Fitting a nanobody to thiosulfate sulfurtransferase like domain containing 1

The site on this mammalian protein, thiosulfate sulfurtransferase like domain containing 1, posed a problem of mixed chemistry. Its helices and loops set alanine, leucine and methionine beside serines and charged residues, so a binder had to cover nonpolar surface without burying polar groups that then lacked a partner. All structures and changes in binding described here came from computation, not measurement.

Target sequence: MLRWQRGWAGAAFLPVARRTMAGAPTVSHPELRSLLAAGRARLFDVRSREEAAAGTIPGALNIPVSELESALQMEPAAFQALYSAEKPKLEDENLVFFCQMGKRGFQATQLARGLGYTGARNYAGAYREWLEKEGQR

Starting nanobody sequence: QVQLVESGGGLVQPRGSLRLSCAASGFTSSILLVSWYRQAPGKEREMVSTIKISNGITNYSDSVKGRFTISRDNAKNTVYLHMNSLKPEDTAVYYCNAFTSSGLPWGQGTQVTVSS

Co-folded model of the target and the binder:
Amino acid sequence: MLRWQRGWAGAAFLPVARRTMAGAPTVSHPELRSLLAAGRARLFDVRSREEAAAGTIPGALNIPVSELESALQMEPAAFQALYSAEKPKLEDENLVFFCQMGKRGFQATQLARGLGYTGARNYAGAYREWLEKEGQR
Amino acid sequence: QVQLVESGGGLVQPRGSLRLSCAASGFTSSILLVSWYRQAPGKEREMVSTIKISNGITNYSDSVKGRFTISRDNAKNTVYLHMNSLKPEDTAVYYCNAFTSSGLPWGQGTQVTVSS
Repeated sequence: MLRWQRGWAGAAFLPVARRTMAGAPTVSHPELRSLLAAGRARLFDVRSREEAAAGTIPGALNIPVSELESALQMEPAAFQALYSAEKPKLEDENLVFFCQMGKRGFQATQLARGLGYTGARNYAGAYREWLEKEGQR
Repeated sequence: QVQLVESGGGLVQPRGSLRLSCAASGFTSSILLVSWYRQAPGKEREMVSTIKISNGITNYSDSVKGRFTISRDNAKNTVYLHMNSLKPEDTAVYYCNAFTSSGLPWGQGTQVTVSS
């Protein structure tokens, strides 16, 4: 189980980004492509609905970061009803979050890990990198 | 914030009908999904039905499919559960729950008792 560093400050709302280095695992573009090709990753676009509607990484489920905490706490049947997809299980590996430029994807990853999703990872290159690298193919 | 209030529960005979209401107030434009749950004595809470606010798509648990209908009145910010062909096993406290962009508020519940 991911253990938050409760002893660092005692404050309830110290996000990992303010602490640097702590538990923000990433995935590179080549690794992400490999995982997707093998069917070993679930990809979450945490941009706004408008951004995702204009284009997203194929196979990504759009859950705006503003609602992600509530979404991951929903009952599985309600999650299925809202997103037309199975809610991730706590033990699932390679739950990959991304946004446009990287910041919201990092936030989403830390949020999911704080809820017990220890398989959450950040695609830090984000949608901008995806478009650049896939457009060169 | 969003607040939810259920109403319409009561005592009903087997094969009877009842309509529950879930009235929403506050930032109701933030509501994306409304769900009905129920909890019978000694059992865990279970999902009964959902309605997606953006497009009206509904879902039902197998135990109520064909007997219950969820609907909405956006002008009144109210979601209904129309319960037909009621059975003793439908006896429970019924709760509504909303998924909003900022949280998962619950109502306080309304009791439905189907007489034995």

Residues are numbered sequentially along each chain, not by an antibody scheme. At the start, the binder's CDR3 loop lay against the target from Glu67 to Met74 and reached Leu82, while CDR1, CDR2 and the framework met the stretch from Glu75 to Leu82. Each trial was built on the running best, initially this starting design.

Trial 1. Lys52→Arg in CDR2, together with Thr100→Val in CDR3, likely disfavored complex formation. The binder's Lys52 had packed against target Leu82 and hydrogen-bonded to its backbone. Arginine bonded to the backbone of target Ala81 instead and lost the packing. Thr100 had only grazed target Ser70, and valine made no steady contact. Either substitution could have been responsible, and neither was kept.

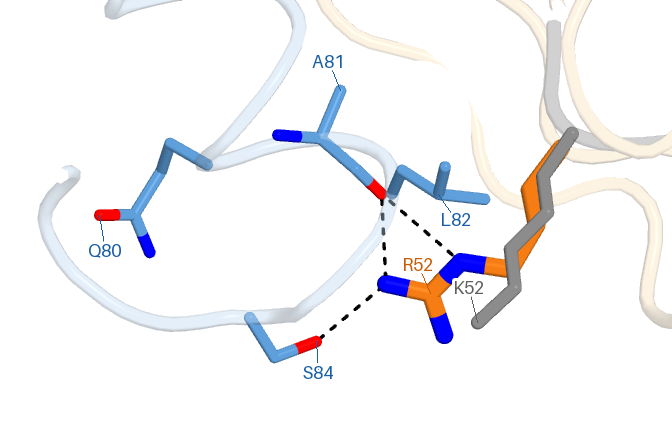
Lys52→Arg near target Gln80, Ala81, Leu82 and Ser84, with the old side chain gray, the new one orange and target residues blue. The close-ups each come from a single predicted structure, whose polar contacts are dashed; a bond that most other predictions lack is treated as absent in the text.

Trial 2. With Lys52→Arg alone, the complex was predicted to hold less tightly than that of the running best. This time arginine packed on target Leu82 and hydrogen-bonded to the backbone of both Ala81 and Leu82, while the binder's Thr100 gained a backbone bond to target Ser70. The contacts did not explain the decline, a reminder that added hydrogen bonds need not add affinity. Lysine stayed.

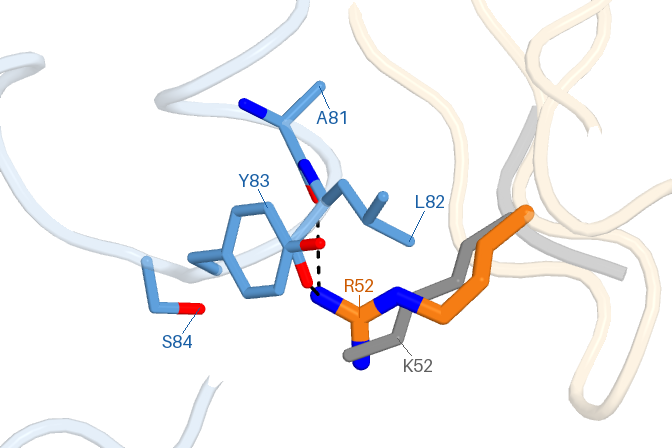
Lys52→Arg beside target Ala81, Leu82, Tyr83 and Ser84.

Trial 3. The Asn59→Leu variant's engagement with the target likely faded sharply. The binder's Asn59, in CDR2, had only brushed target Ala81, yet with leucine there the complex could not be modelled with confidence. A nonpolar side chain near an alanine might seem reasonable, and so slight an original contact offered no explanation for the loss. Asparagine was retained.

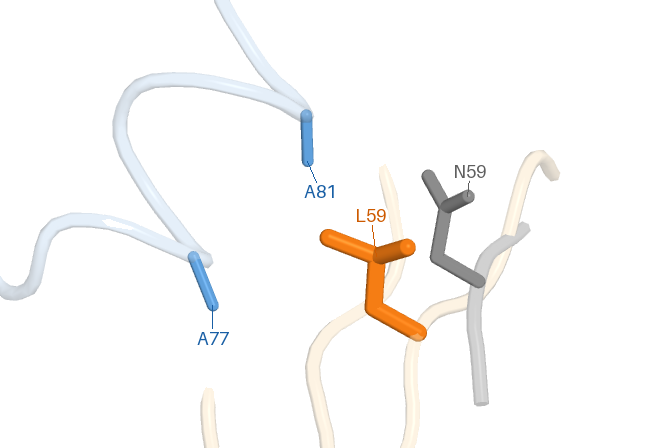
Asn59→Leu with target Ala77 and Ala81.

Trial 4. The binder with Leu104→Asp was expected to bind far less avidly than the running best. Leu104, in CDR3, had rested on target Ser70, Gln73 and Met74, and the variant had no reliable placement. Aspartate is shorter than leucine and costly to strip of water, so it probably made a poor cover for methionine and its uncharged neighbours. Leucine remained.

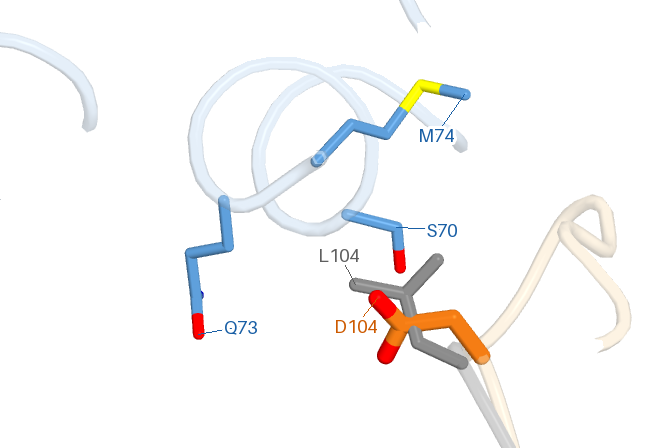
Leu104→Asp, laid onto the earlier design's pose, with target Ser70, Gln73 and Met74.

Trial 5. For the variant combining Lys52→Arg with Ser101→Pro, the prediction was better binding. In CDR3, Ser101 had skimmed target Ser66 and Glu67, whereas proline packed against Glu67 and made a backbone hydrogen bond to Ser70. Arg52 kept the packing and backbone bond at target Leu82 and added bonds to Ser84 and the Ala81 backbone. Since arginine alone had fared worse, proline was the likelier source of the gain, perhaps because its ring restrained the loop in a suitable shape. This variant became the running best.

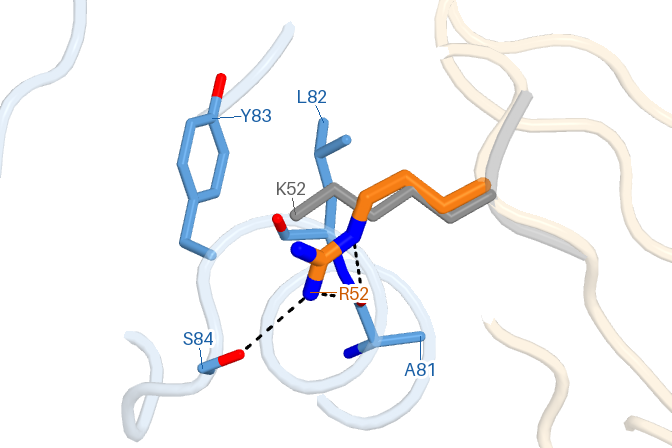
Lys52→Arg in the variant also carrying Ser101→Pro, with target Ala81, Leu82, Tyr83 and Ser84.

Trial 6. When it came to Gly103→Ala, predicted binding got worse. This CDR3 position made a backbone hydrogen bond to target Ser70 both before and after, so the contacts did not account for the difference. Glycine allows backbone angles that alanine resists, and the added methyl group may have strained the loop. Glycine was kept.

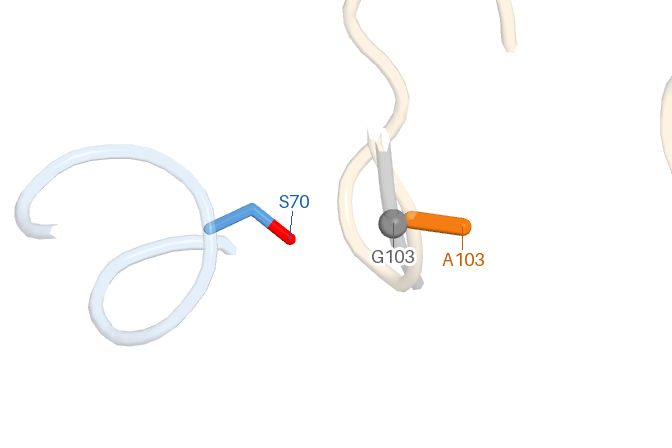
Gly103→Ala next to target Ser70.

Trial 7. Arg52→Lys with Phe99→Trp likely disfavored complex formation strongly. The binder's Phe99, in CDR3, had packed against target Glu67, Ser70, Ala71, Met74 and Leu82, while Arg52 had bonded to Ala81, Leu82 and Ser84. No dependable model of the new complex emerged. The larger indole ring may not have fitted among those neighbours, although this trial alone could not separate the substitutions. The pair was discarded.

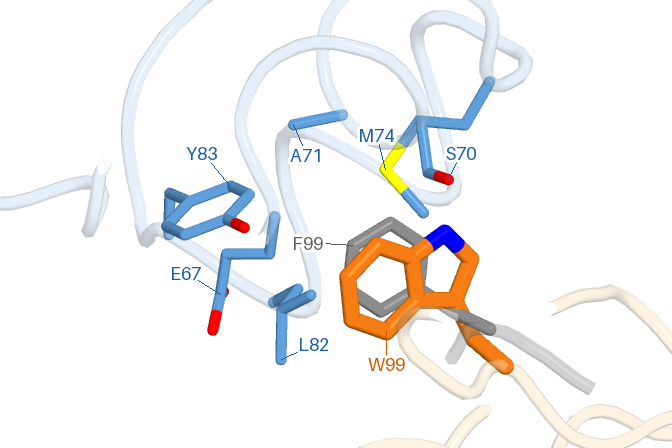
Phe99→Trp among target Glu67, Ser70, Ala71, Met74, Leu82 and Tyr83.

Trial 8. With Arg52→Lys alone, the modelled complex held more tightly than that of the running best. Lysine gave up the bonds to target Ala81 and Ser84 but kept the packing and backbone bond at Leu82. As in trial 2, lysine was preferred for reasons the contacts did not reveal. The result also pointed to tryptophan as the problem in trial 7. The new running best differed from the start only by Ser101→Pro, which isolated proline's predicted benefit.

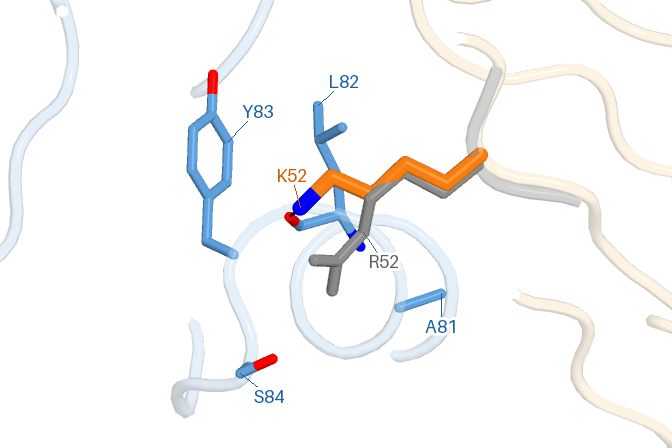
Arg52→Lys beside target Ala81, Leu82, Tyr83 and Ser84.

Trial 9. With Leu32→Ile and Leu33→Phe, both in CDR1, engagement with the target likely fell steeply. Leu32 had lightly touched target Arg49, Glu67 and Leu82, and Leu33 had packed on Ala78, Ala81 and Leu82. The variant could not be placed with confidence. Both substitutions preserved nonpolar character, so shape was the suspect, whether an aromatic ring crowding the target helix or isoleucine's branching close to the backbone. Both leucines stayed.

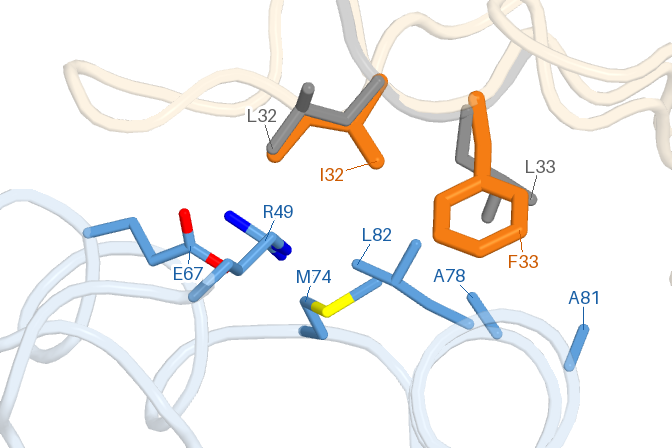
Leu32→Ile and Leu33→Phe, laid onto the earlier design's pose, with target Arg49, Glu67, Met74, Ala78, Ala81 and Leu82.

Trial 10. The binder with Phe99→Leu and Gly103→Ala was expected to bind much less avidly than the running best. With no trustworthy model of the complex, neither the packing of position 99 around target Met74 nor the backbone bond from position 103 to target Ser70 could be confirmed. Alanine had already been unfavorable in trial 6, so the loss could not be assigned to leucine alone. Neither was adopted.

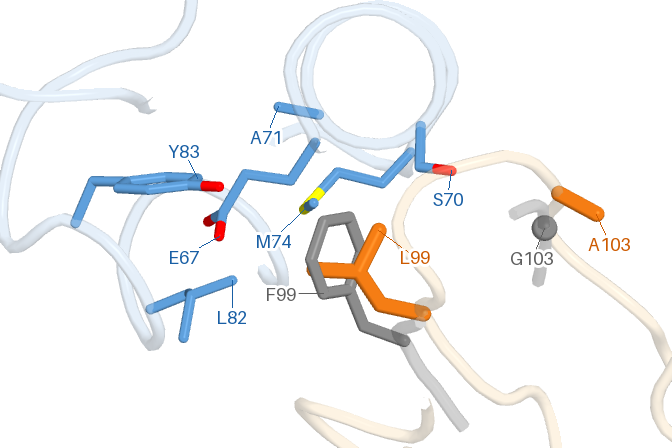
Phe99→Leu and Gly103→Ala with target Glu67, Ser70, Ala71, Met74, Leu82 and Tyr83.

Trial 11. For Pro101→Leu, the prediction was far poorer binding. Proline had packed on target Glu67 and made a backbone bond to Ser70, and leucine left the binder without a convincing position on the target. Nonpolar character alone was evidently not enough. Leucine is bulkier and frees the backbone, which supported the idea that proline's compact, constrained ring mattered. Proline remained.

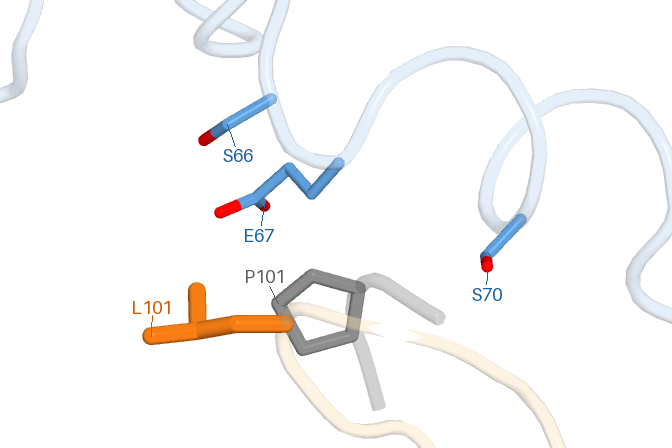
Pro101→Leu near target Ser66, Glu67 and Ser70.

Trial 12. As for Ser102→Ala, predicted binding stayed about where it was. Serine and alanine at this CDR3 position each made only glancing contact with target Ser70, suggesting that the binder's hydroxyl contributed little. The running best kept its serine.

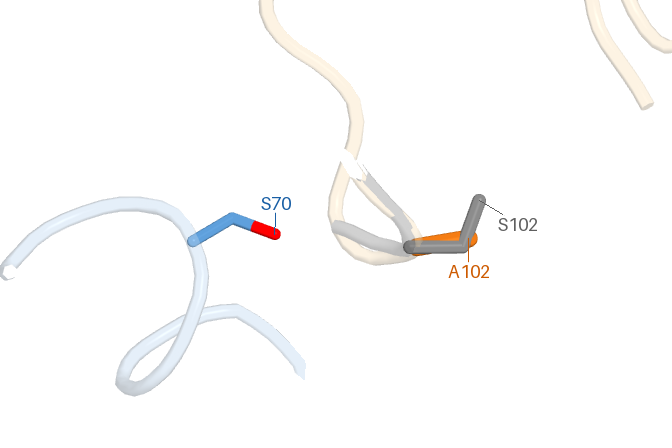
Ser102→Ala near target Ser70.

Trial 13. Gly56→Asp with Phe99→Val likely favored complex formation. Position 56, in CDR2, had no steady target contact before or after. Valine kept only target Met74 from phenylalanine's broad set of neighbours, but the binder's Leu32 now packed on target Glu67 and Leu82, and its framework Met47 gained target Ala78. The smaller side chain may have let surrounding residues settle closer. Neither substitution was tested alone, however, so an indirect effect of aspartate remained possible. Both entered the running best.

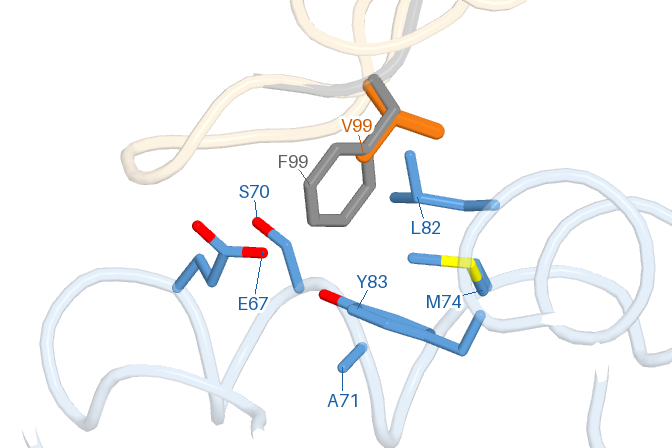
Phe99→Val among target Glu67, Ser70, Ala71, Met74, Leu82 and Tyr83.

Trial 14. The complex with the Leu32→Asn and Pro101→Tyr variant was predicted to be much weaker than that of the running best. Leu32 had packed on target Glu67 and Leu82, whereas asparagine merely grazed Leu82. Tyrosine lost proline's packing on Glu67 and its bond to Ser70, which it only brushed. The binder's Thr100 and Gly103 also lost their backbone bonds to target Ser70, and Met47 lost target Ala78. A polar group at 32 and a bulky ring at 101 could each have disturbed the fit, and both were dropped.

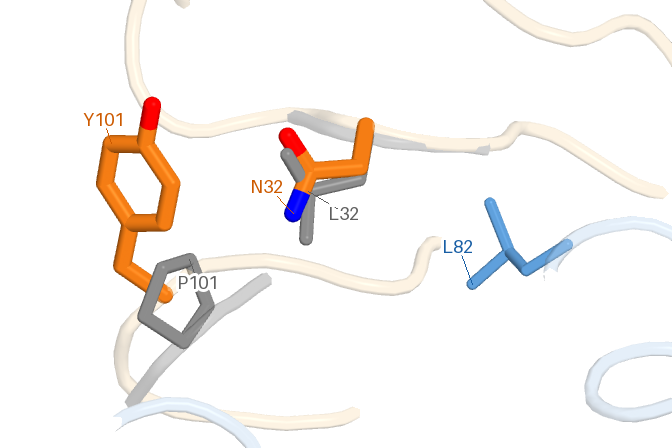
Leu32→Asn and Pro101→Tyr near target Leu82, with the old binder laid onto the new pose.

Trial 15. With Leu32→Met and Thr50→Arg, the binder's engagement likely weakened greatly. Leu32 had covered target Glu67 and Leu82, and Thr50, in CDR2, had packed on target Ala81. The variant gave no credible bound arrangement. A long, charged arginine plausibly lacked room against the alanine, though methionine's different shape may also have contributed. Neither was carried forward.

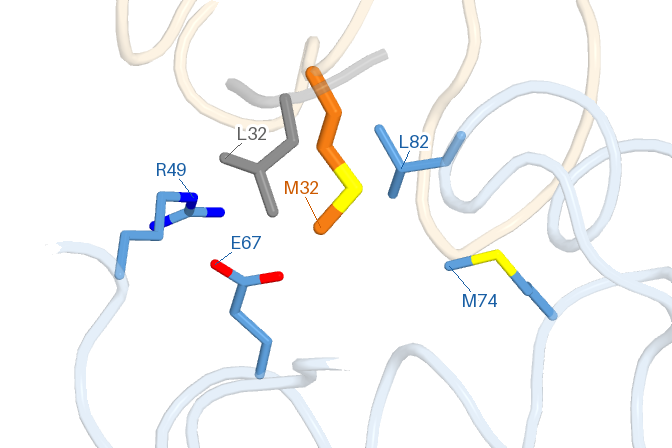
Leu32→Met with target Arg49, Glu67, Met74 and Leu82.

The best design overall was that of trial 13, carrying Gly56→Asp, Phe99→Val and Ser101→Pro. It was predicted to bind far better than the start, and its interface was modelled with confidence.

Final nanobody sequence: QVQLVESGGGLVQPRGSLRLSCAASGFTSSILLVSWYRQAPGKEREMVSTIKISNDITNYSDSVKGRFTISRDNAKNTVYLHMNSLKPEDTAVYYCNAVTPSGLPWGQGTQVTVSS

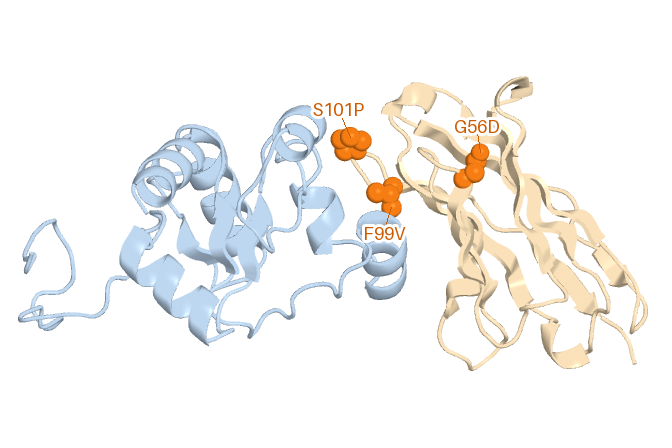
The whole final complex, with the target pale blue, the binder pale orange and the side chains that differ from the start as orange spheres.

The predictions favored a binder that covered this site with modestly sized, mostly nonpolar side chains. In CDR3, that meant Leu104 on target Ser70, Gln73 and Met74, Pro101 on target Glu67, and Val99, introduced alongside Asp56, on target Met74. The backbone of binder residues 100, 101 and 103 hydrogen-bonded to target Ser70, with proline preferred at 101 and glycine at 103, while 102 accepted serine or alanine.

Elsewhere, the binder's Leu32 covered target Glu67 and Leu82, and its Leu33, Met47 and Thr50 lay along the target's Ala77, Ala78 and Ala81. Lysine was favored over arginine at 52 for meeting target Leu82 and its backbone. The framework's Tyr37 packed on target Glu75 and Arg45 formed a salt bridge with it, though neither they nor Met47 were varied.

The predictions argued against aspartate at binder position 104, leucine at 59 or 101, and tryptophan at 99. More tentatively, since these came only in pairs, they also argued against replacing Leu32 or putting bulkier residues at 33 and 50.